# Side-chain substitutions in a minibinder against a phage protein

The target is a phage protein, or possibly one domain of it: MAKLKRNIIQLVEDPKANEIKLQTYLTPHFISFEIVYEAMDLIDDIEDENSTMKPREIADRLMDMVVKIYDNQFAVKDLKERMHAPDGMNALREQVVFITQGQQTEETRNFIQNMK

The starting design is a 71-residue minibinder: GPGRYTEEQADRDRARLARLAREAGYPAEERFNVLQEFLSYALSPDPAERDRRIRQTFREVRERLERRRAA

Predicted starting complex, target first:
Amino acid sequence: MAKLKRNIIQLVEDPKANEIKLQTYLTPHFISFEIVYEAMDLIDDIEDENSTMKPREIADRLMDMVVKIYDNQFAVKDLKERMHAPDGMNALREQVVFITQGQQTEETRNFIQNMK
Amino acid sequence: GPGRYTEEQADRDRARLARLAREAGYPAEERFNVLQEFLSYALSPDPAERDRRIRQTFREVRERLERRRAA
Repeated sequence: MAKLKRNIIQLVEDPKANEIKLQTYLTPHFISFEIVYEAMDLIDDIEDENSTMKPREIADRLMDMVVKIYDNQFAVKDLKERMHAPDGMNALREQVVFITQGQQTEETRNFIQNMK
Repeated sequence: GPGRYTEEQADRDRARLARLAREAGYPAEERFNVLQEFLSYALSPDPAERDRRIRQTFREVRERLERRRAA
């Protein structure tokens, strides 16, 4: 049986807490090809030299895509408030790369390895 | 001053970078990576780091384009 690839994202559990703890979310066991099409459309829009796409608009669309990839286990508000800076935009990018290219993050590989 | 970088300028830089990366022969996945790195820099709250990183990104793409044209 082929092993389905999964990815993770980590959000700060409570940004106001004295001790910072991370909540780990995994992509669902199955991600529909419809979501891949949506991610590819977003990439096409970002690369379209004839379109107008401002940075904050791109960030919002990326966050919407990541919420869909993770099957609404969290909302955009969670990404805006609980994503660990300074790597927030890179973390969003890595999720889109995962869904379109199958490339897992190092954090995901380590997390899965430690589950064994 | 040197701290100004409007959303309109960022959109123009995005479009220019997308064109340059295609001309430089970047494969699709690398073009997306380059544009996403640009986005993270464009949204940086530190103007000096933003400007430095964006210049570096364009320099790297232009250098690849020059190498491709020389080959």

All structures and binding effects described here are model predictions, and experiments might show otherwise.

## 1. L39H

Leu39, on the binder's second helix, packs against target Pro55, Ile58 and Met89. Replacing it with histidine gives a far poorer predicted binder with no reliable pose. A polar ring probably suits this hydrophobic patch badly, and the starting design remains the running best.

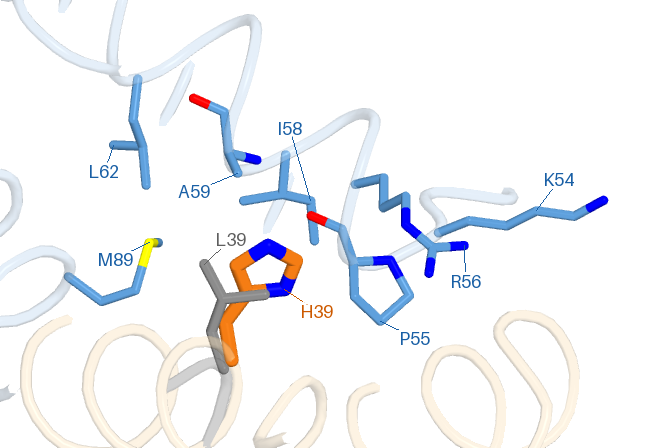
L39H overlaid on the earlier pose near Pro55, Ile58 and Met89, with the old side chain gray, the new one orange and target residues blue. In every panel, a dashed line is a polar contact in that particular model; a bond that most other predictions lack is treated as absent in the text.

## 2. R14M/R19Y

On the binder's first helix, Arg14 hydrogen-bonds to the backbone of target Ile46, Asp48 and Ser51 and packs against Ile46 and Met53, while Arg19 touches Glu49. The variant ranks far lower and cannot be placed confidently. Methionine cannot reproduce arginine's hydrogen bonds, although either substitution could be responsible.

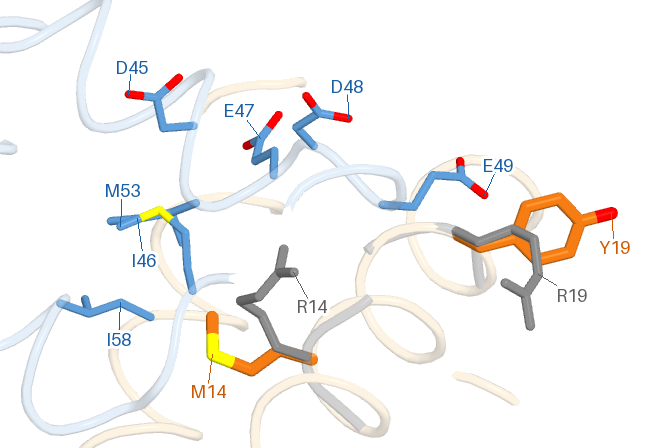
R14M/R19Y overlaid on the earlier pose near target Ile46, Asp48, Glu49 and Met53.

## 3. R14Y/R31P

Tyrosine replaces binder Arg14, and proline replaces Arg31, which forms a salt bridge from the second helix to target Glu47. Predicted binding is much weaker, and the pose is uncertain. Two sets of polar contacts are at stake, and proline may also distort the helix; these effects cannot be separated.

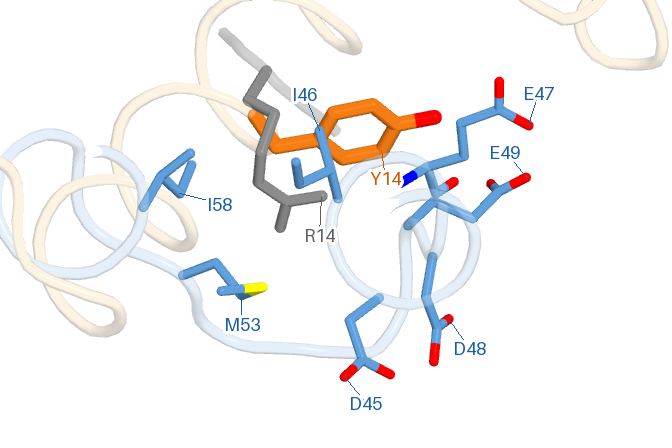
R14Y overlaid on the earlier pose near target Ile46, Asp48 and Met53.

## 4. A10Y/A42G

Binder Ala10 rests against target Pro55, which Ala42 only grazes. Together the substitutions are predicted to be very harmful, leaving no dependable pose. Tyrosine may crowd the proline, or glycine may loosen the second helix.

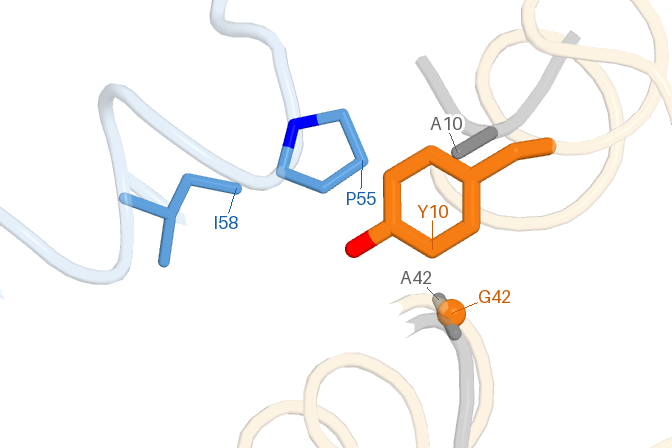
A10Y/A42G beside target Pro55 and Ile58.

## 5. R31F

Here only binder Arg31, the salt-bridge partner of target Glu47, is changed. The phenylalanine variant ranks far below the running best, without a credible pose. An aromatic ring presumably cannot make up for the lost charge pair.

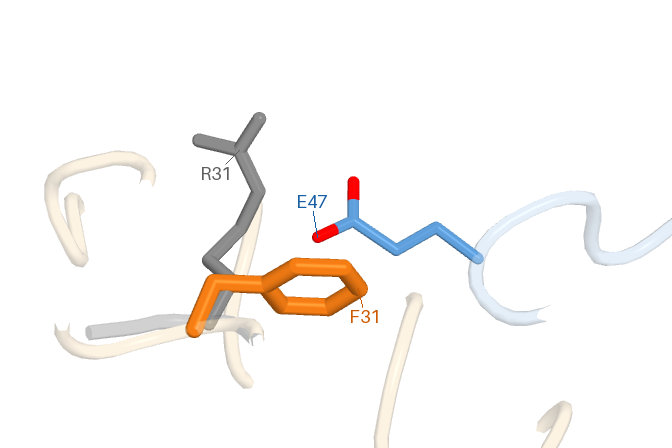
R31F overlaid on the earlier pose beside target Glu47.

## 6. R31A

Alanine shortens the same binder side chain, which reaches target Glu47, to a methyl group. This too is a much poorer predicted binder with an uncertain pose. Since small and large replacements both fare badly, the missing salt bridge is a likelier cause than crowding.

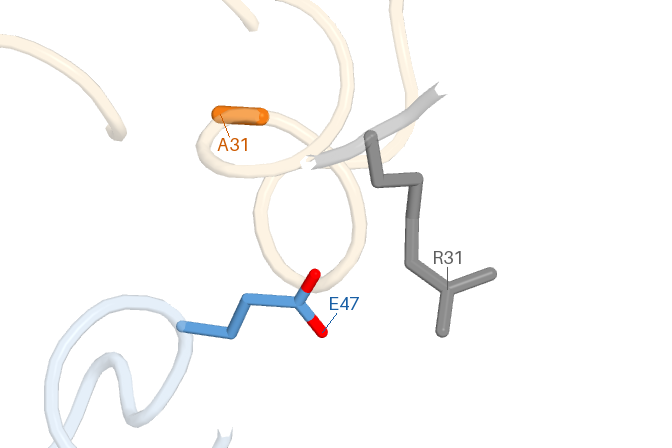
R31A overlaid on the earlier pose beside target Glu47.

## 7. E29H/S40I

On the binder's second helix, Glu29 brushes target Gln101 and Ser40 packs against Met89. The pair ranks lower and yields no trustworthy pose. Isoleucine might be too bulky beside Met89, but an effect of the histidine cannot be excluded.

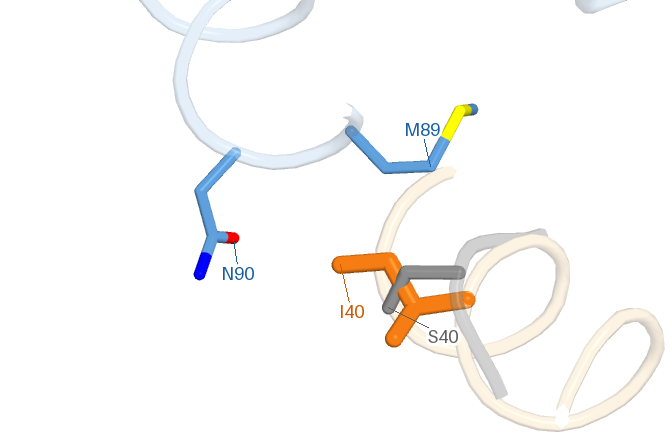
S40I beside target Met89 and Asn90.

## 8. E7I

Glu7, early in the binder's first helix, lies against target Lys54, Pro55 and Arg56 and forms a salt bridge with Arg56. With isoleucine, predicted binding is far weaker and the binder's placement is unresolved. This basic stretch of the target probably favors an acidic partner.

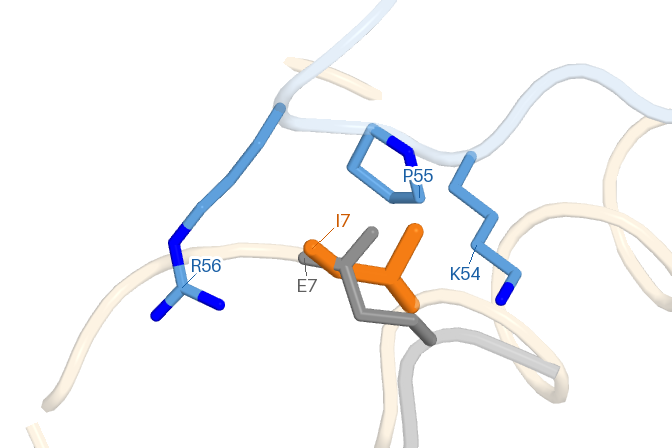
E7I overlaid on the earlier pose near target Lys54, Pro55 and Arg56.

## 9. E29A

Binder Glu29, in marginal contact with target Gln101, becomes alanine. The substitution is predicted to be harmless but brings no clear gain, so it is not kept. Alanine makes the same glancing contact, suggesting that the glutamate contributes little. This casts some suspicion on S40I in variant 7, although histidine need not behave like alanine.

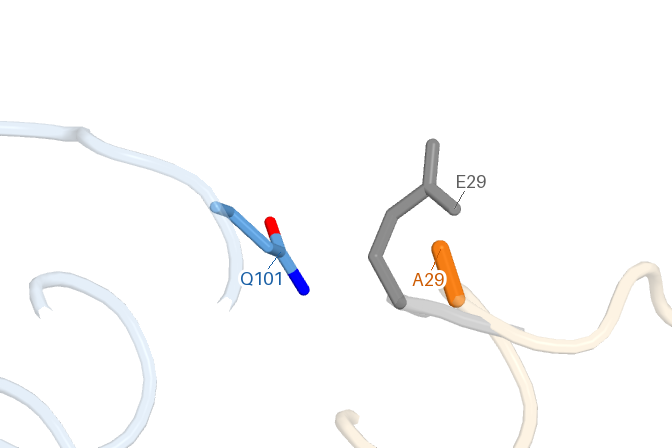
E29A beside target Gln101.

## 10. E7L

Leucine replaces binder Glu7, the partner of target Arg56, with a side chain of similar size and no charge. The variant ranks far lower and lacks a reliable pose. Leucine suits helices better than isoleucine does, so their shared result points toward loss of the carboxylate.

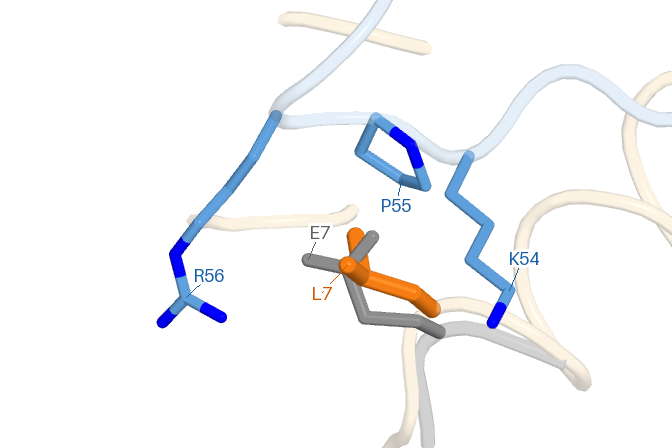
E7L overlaid on the earlier pose near target Lys54, Pro55 and Arg56.

## 11. L39K

Lysine takes the place of binder Leu39 among target Pro55, Ile58 and Met89. It is predicted to be strongly harmful, and no convincing pose emerges. Burying a charge among nonpolar side chains is costly, which fits the result with histidine.

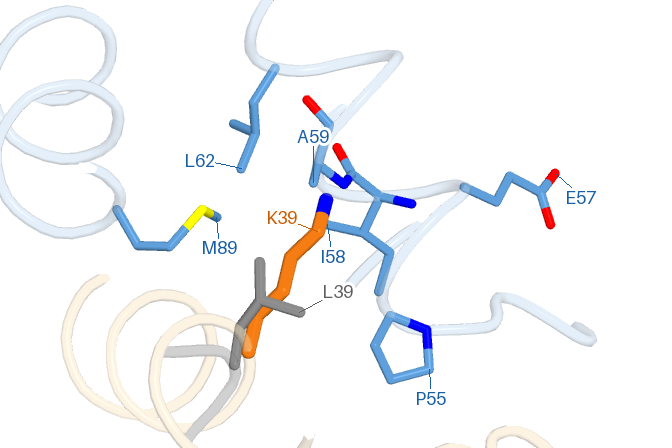
L39K overlaid on the earlier pose near target Pro55, Ile58 and Met89.

## 12. R14F

Binder Arg14, hydrogen-bonded to the backbone of target Ile46, Asp48 and Ser51, is now changed alone. Phenylalanine makes a far poorer predicted binder, with no settled placement. Arginine can donate hydrogen bonds to several carbonyls at once, and losing that ability could also account for variants 2 and 3.

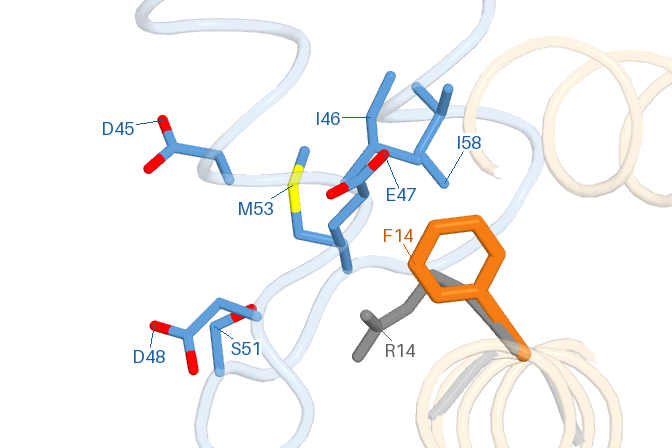
R14F overlaid on the earlier pose near target Ile46, Asp48, Ser51 and Met53.

## 13. F32S

Phe32, on the binder's second helix, covers target Ile43, Val96 and Val97. Serine sends the design far down the ranking and leaves its pose in doubt. A small polar side chain probably leaves this hydrophobic surface uncovered.

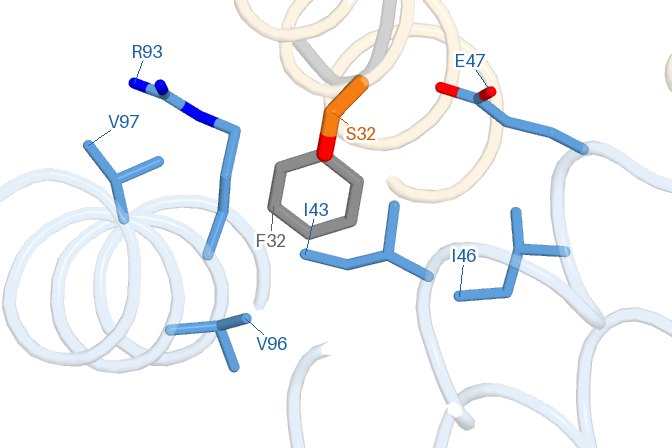
F32S overlaid on the earlier pose near target Ile43, Val96 and Val97.

## 14. L39V

Valine shortens binder Leu39 where it meets target Pro55, Ile58 and Met89. The variant ranks higher and becomes the running best. Val39 retains all three contacts, and binder Ala42 now packs against Pro55. Unlike histidine or lysine, valine keeps the site nonpolar, and its smaller size may let the helix settle closer.

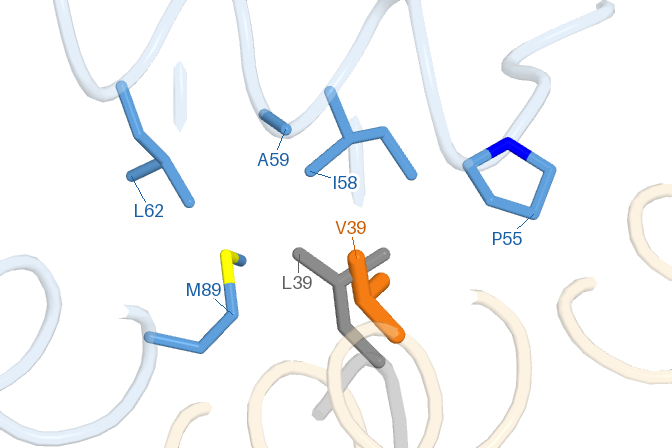
L39V among target Pro55, Ile58 and Met89.

## 15. D11V/A15Q

In the running best, binder Asp11 touches target Thr52, Met53 and Lys54 and hydrogen-bonds to the Met53 backbone, while Ala15 touches Glu49. Predicted binding is stronger with the two substitutions, and both are carried forward.

Val11 packs against Thr52 and Lys54 but gives up Met53. Gln15 keeps the Glu49 contact and adds a hydrogen bond to the Ser51 backbone. Nearby, binder Glu7 gains a salt bridge to target Lys54 while losing its Pro55 contact and a hydrogen bond to the Arg56 backbone, and binder Glu8 no longer packs on Lys54. The new polar contacts may outweigh these losses, but neither substitution can be credited alone.

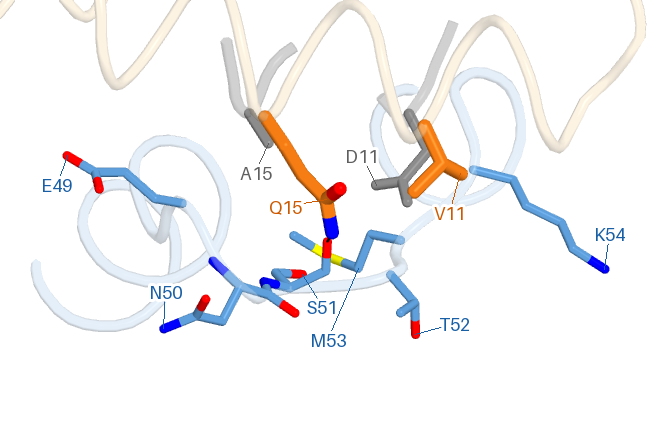
D11V/A15Q along the target loop from Glu49 to Lys54.

## 16. E7Y

Binder Glu7, now packed against target Lys54 and paired with its charge, becomes tyrosine. The result is a much poorer predicted binder with no dependable pose, and Glu7 stays. As with isoleucine and leucine, the lost negative charge is the likely cause.

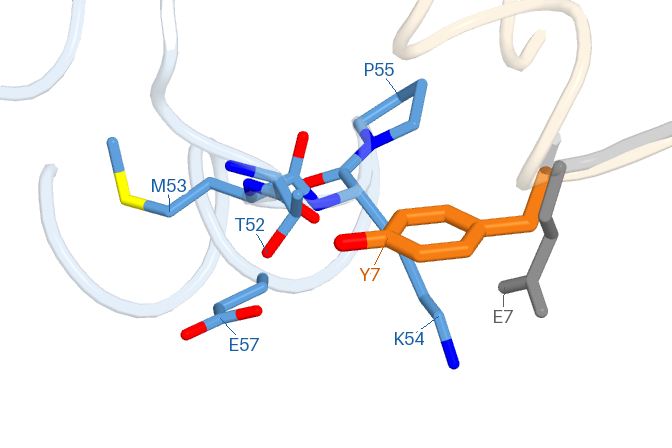
E7Y overlaid on the earlier pose near target Lys54 and Pro55.

## 17. Q36V

In the running best, Gln36 on the binder's second helix touches target Leu62 and Arg93 and hydrogen-bonds to the Met89 backbone. Valine is predicted to be very helpful and is kept. Val36 gives up the hydrogen bond and packs against Leu62, Met89 and Arg93. A compact nonpolar group probably suits this largely hydrocarbon environment better than an amide, which is costly to strip of water.

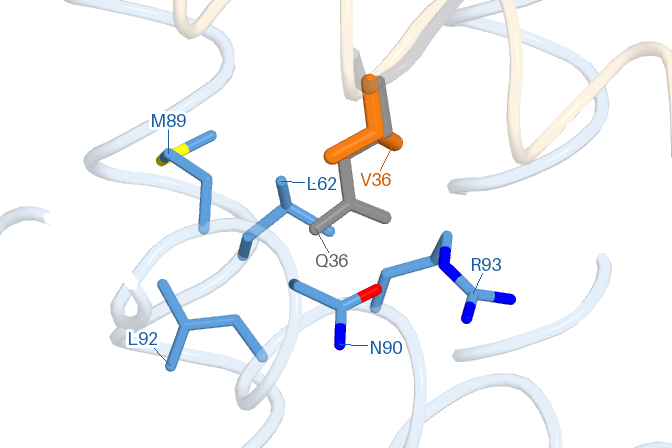
Q36V among target Leu62, Met89 and Arg93.

## The final design and the target's preferences

The best design overall carries D11V/A15Q/Q36V/L39V and ranks far above the start, with a confidently predicted interface: GPGRYTEEQAVRDRQRLARLAREAGYPAEERFNVLVEFVSYALSPDPAERDRRIRQTFREVRERLERRRAA

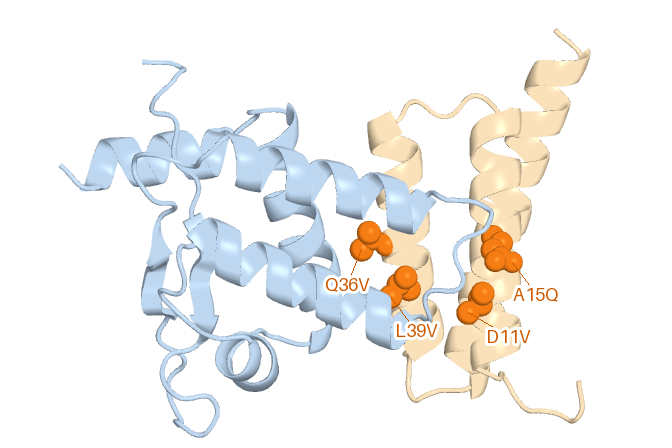
The final complex, with the target pale blue, the binder pale orange and the side chains that differ from the start as orange spheres.

The predictions favor a hydrophobic center on the binder's second helix. Phe32 supplies a large nonpolar side chain over target Ile43, Val96 and Val97. Compact valines suit position 36, against target Leu62, Met89 and Arg93, and position 39, against Pro55, Ile58 and Met89.

Around this center, the predictions favor specific polar partners: binder Arg14 for the backbone of target Ile46, Asp48 and Ser51, binder Arg31 for target Glu47, and binder Glu7 for the basic stretch around target Lys54. Val11 and Gln15 are favored as a pair along the target loop. Binder Arg19 and Arg22 also form modelled salt bridges with target Glu49, but neither is tested alone. Position 29 tolerates alanine.

The changes to avoid, on these predictions, are uncharged replacements at binder positions 7, 14 and 31, a small polar residue at 32, and polar or charged residues at 39. A10Y/A42G and E29H/S40I are also disfavored, though only as pairs.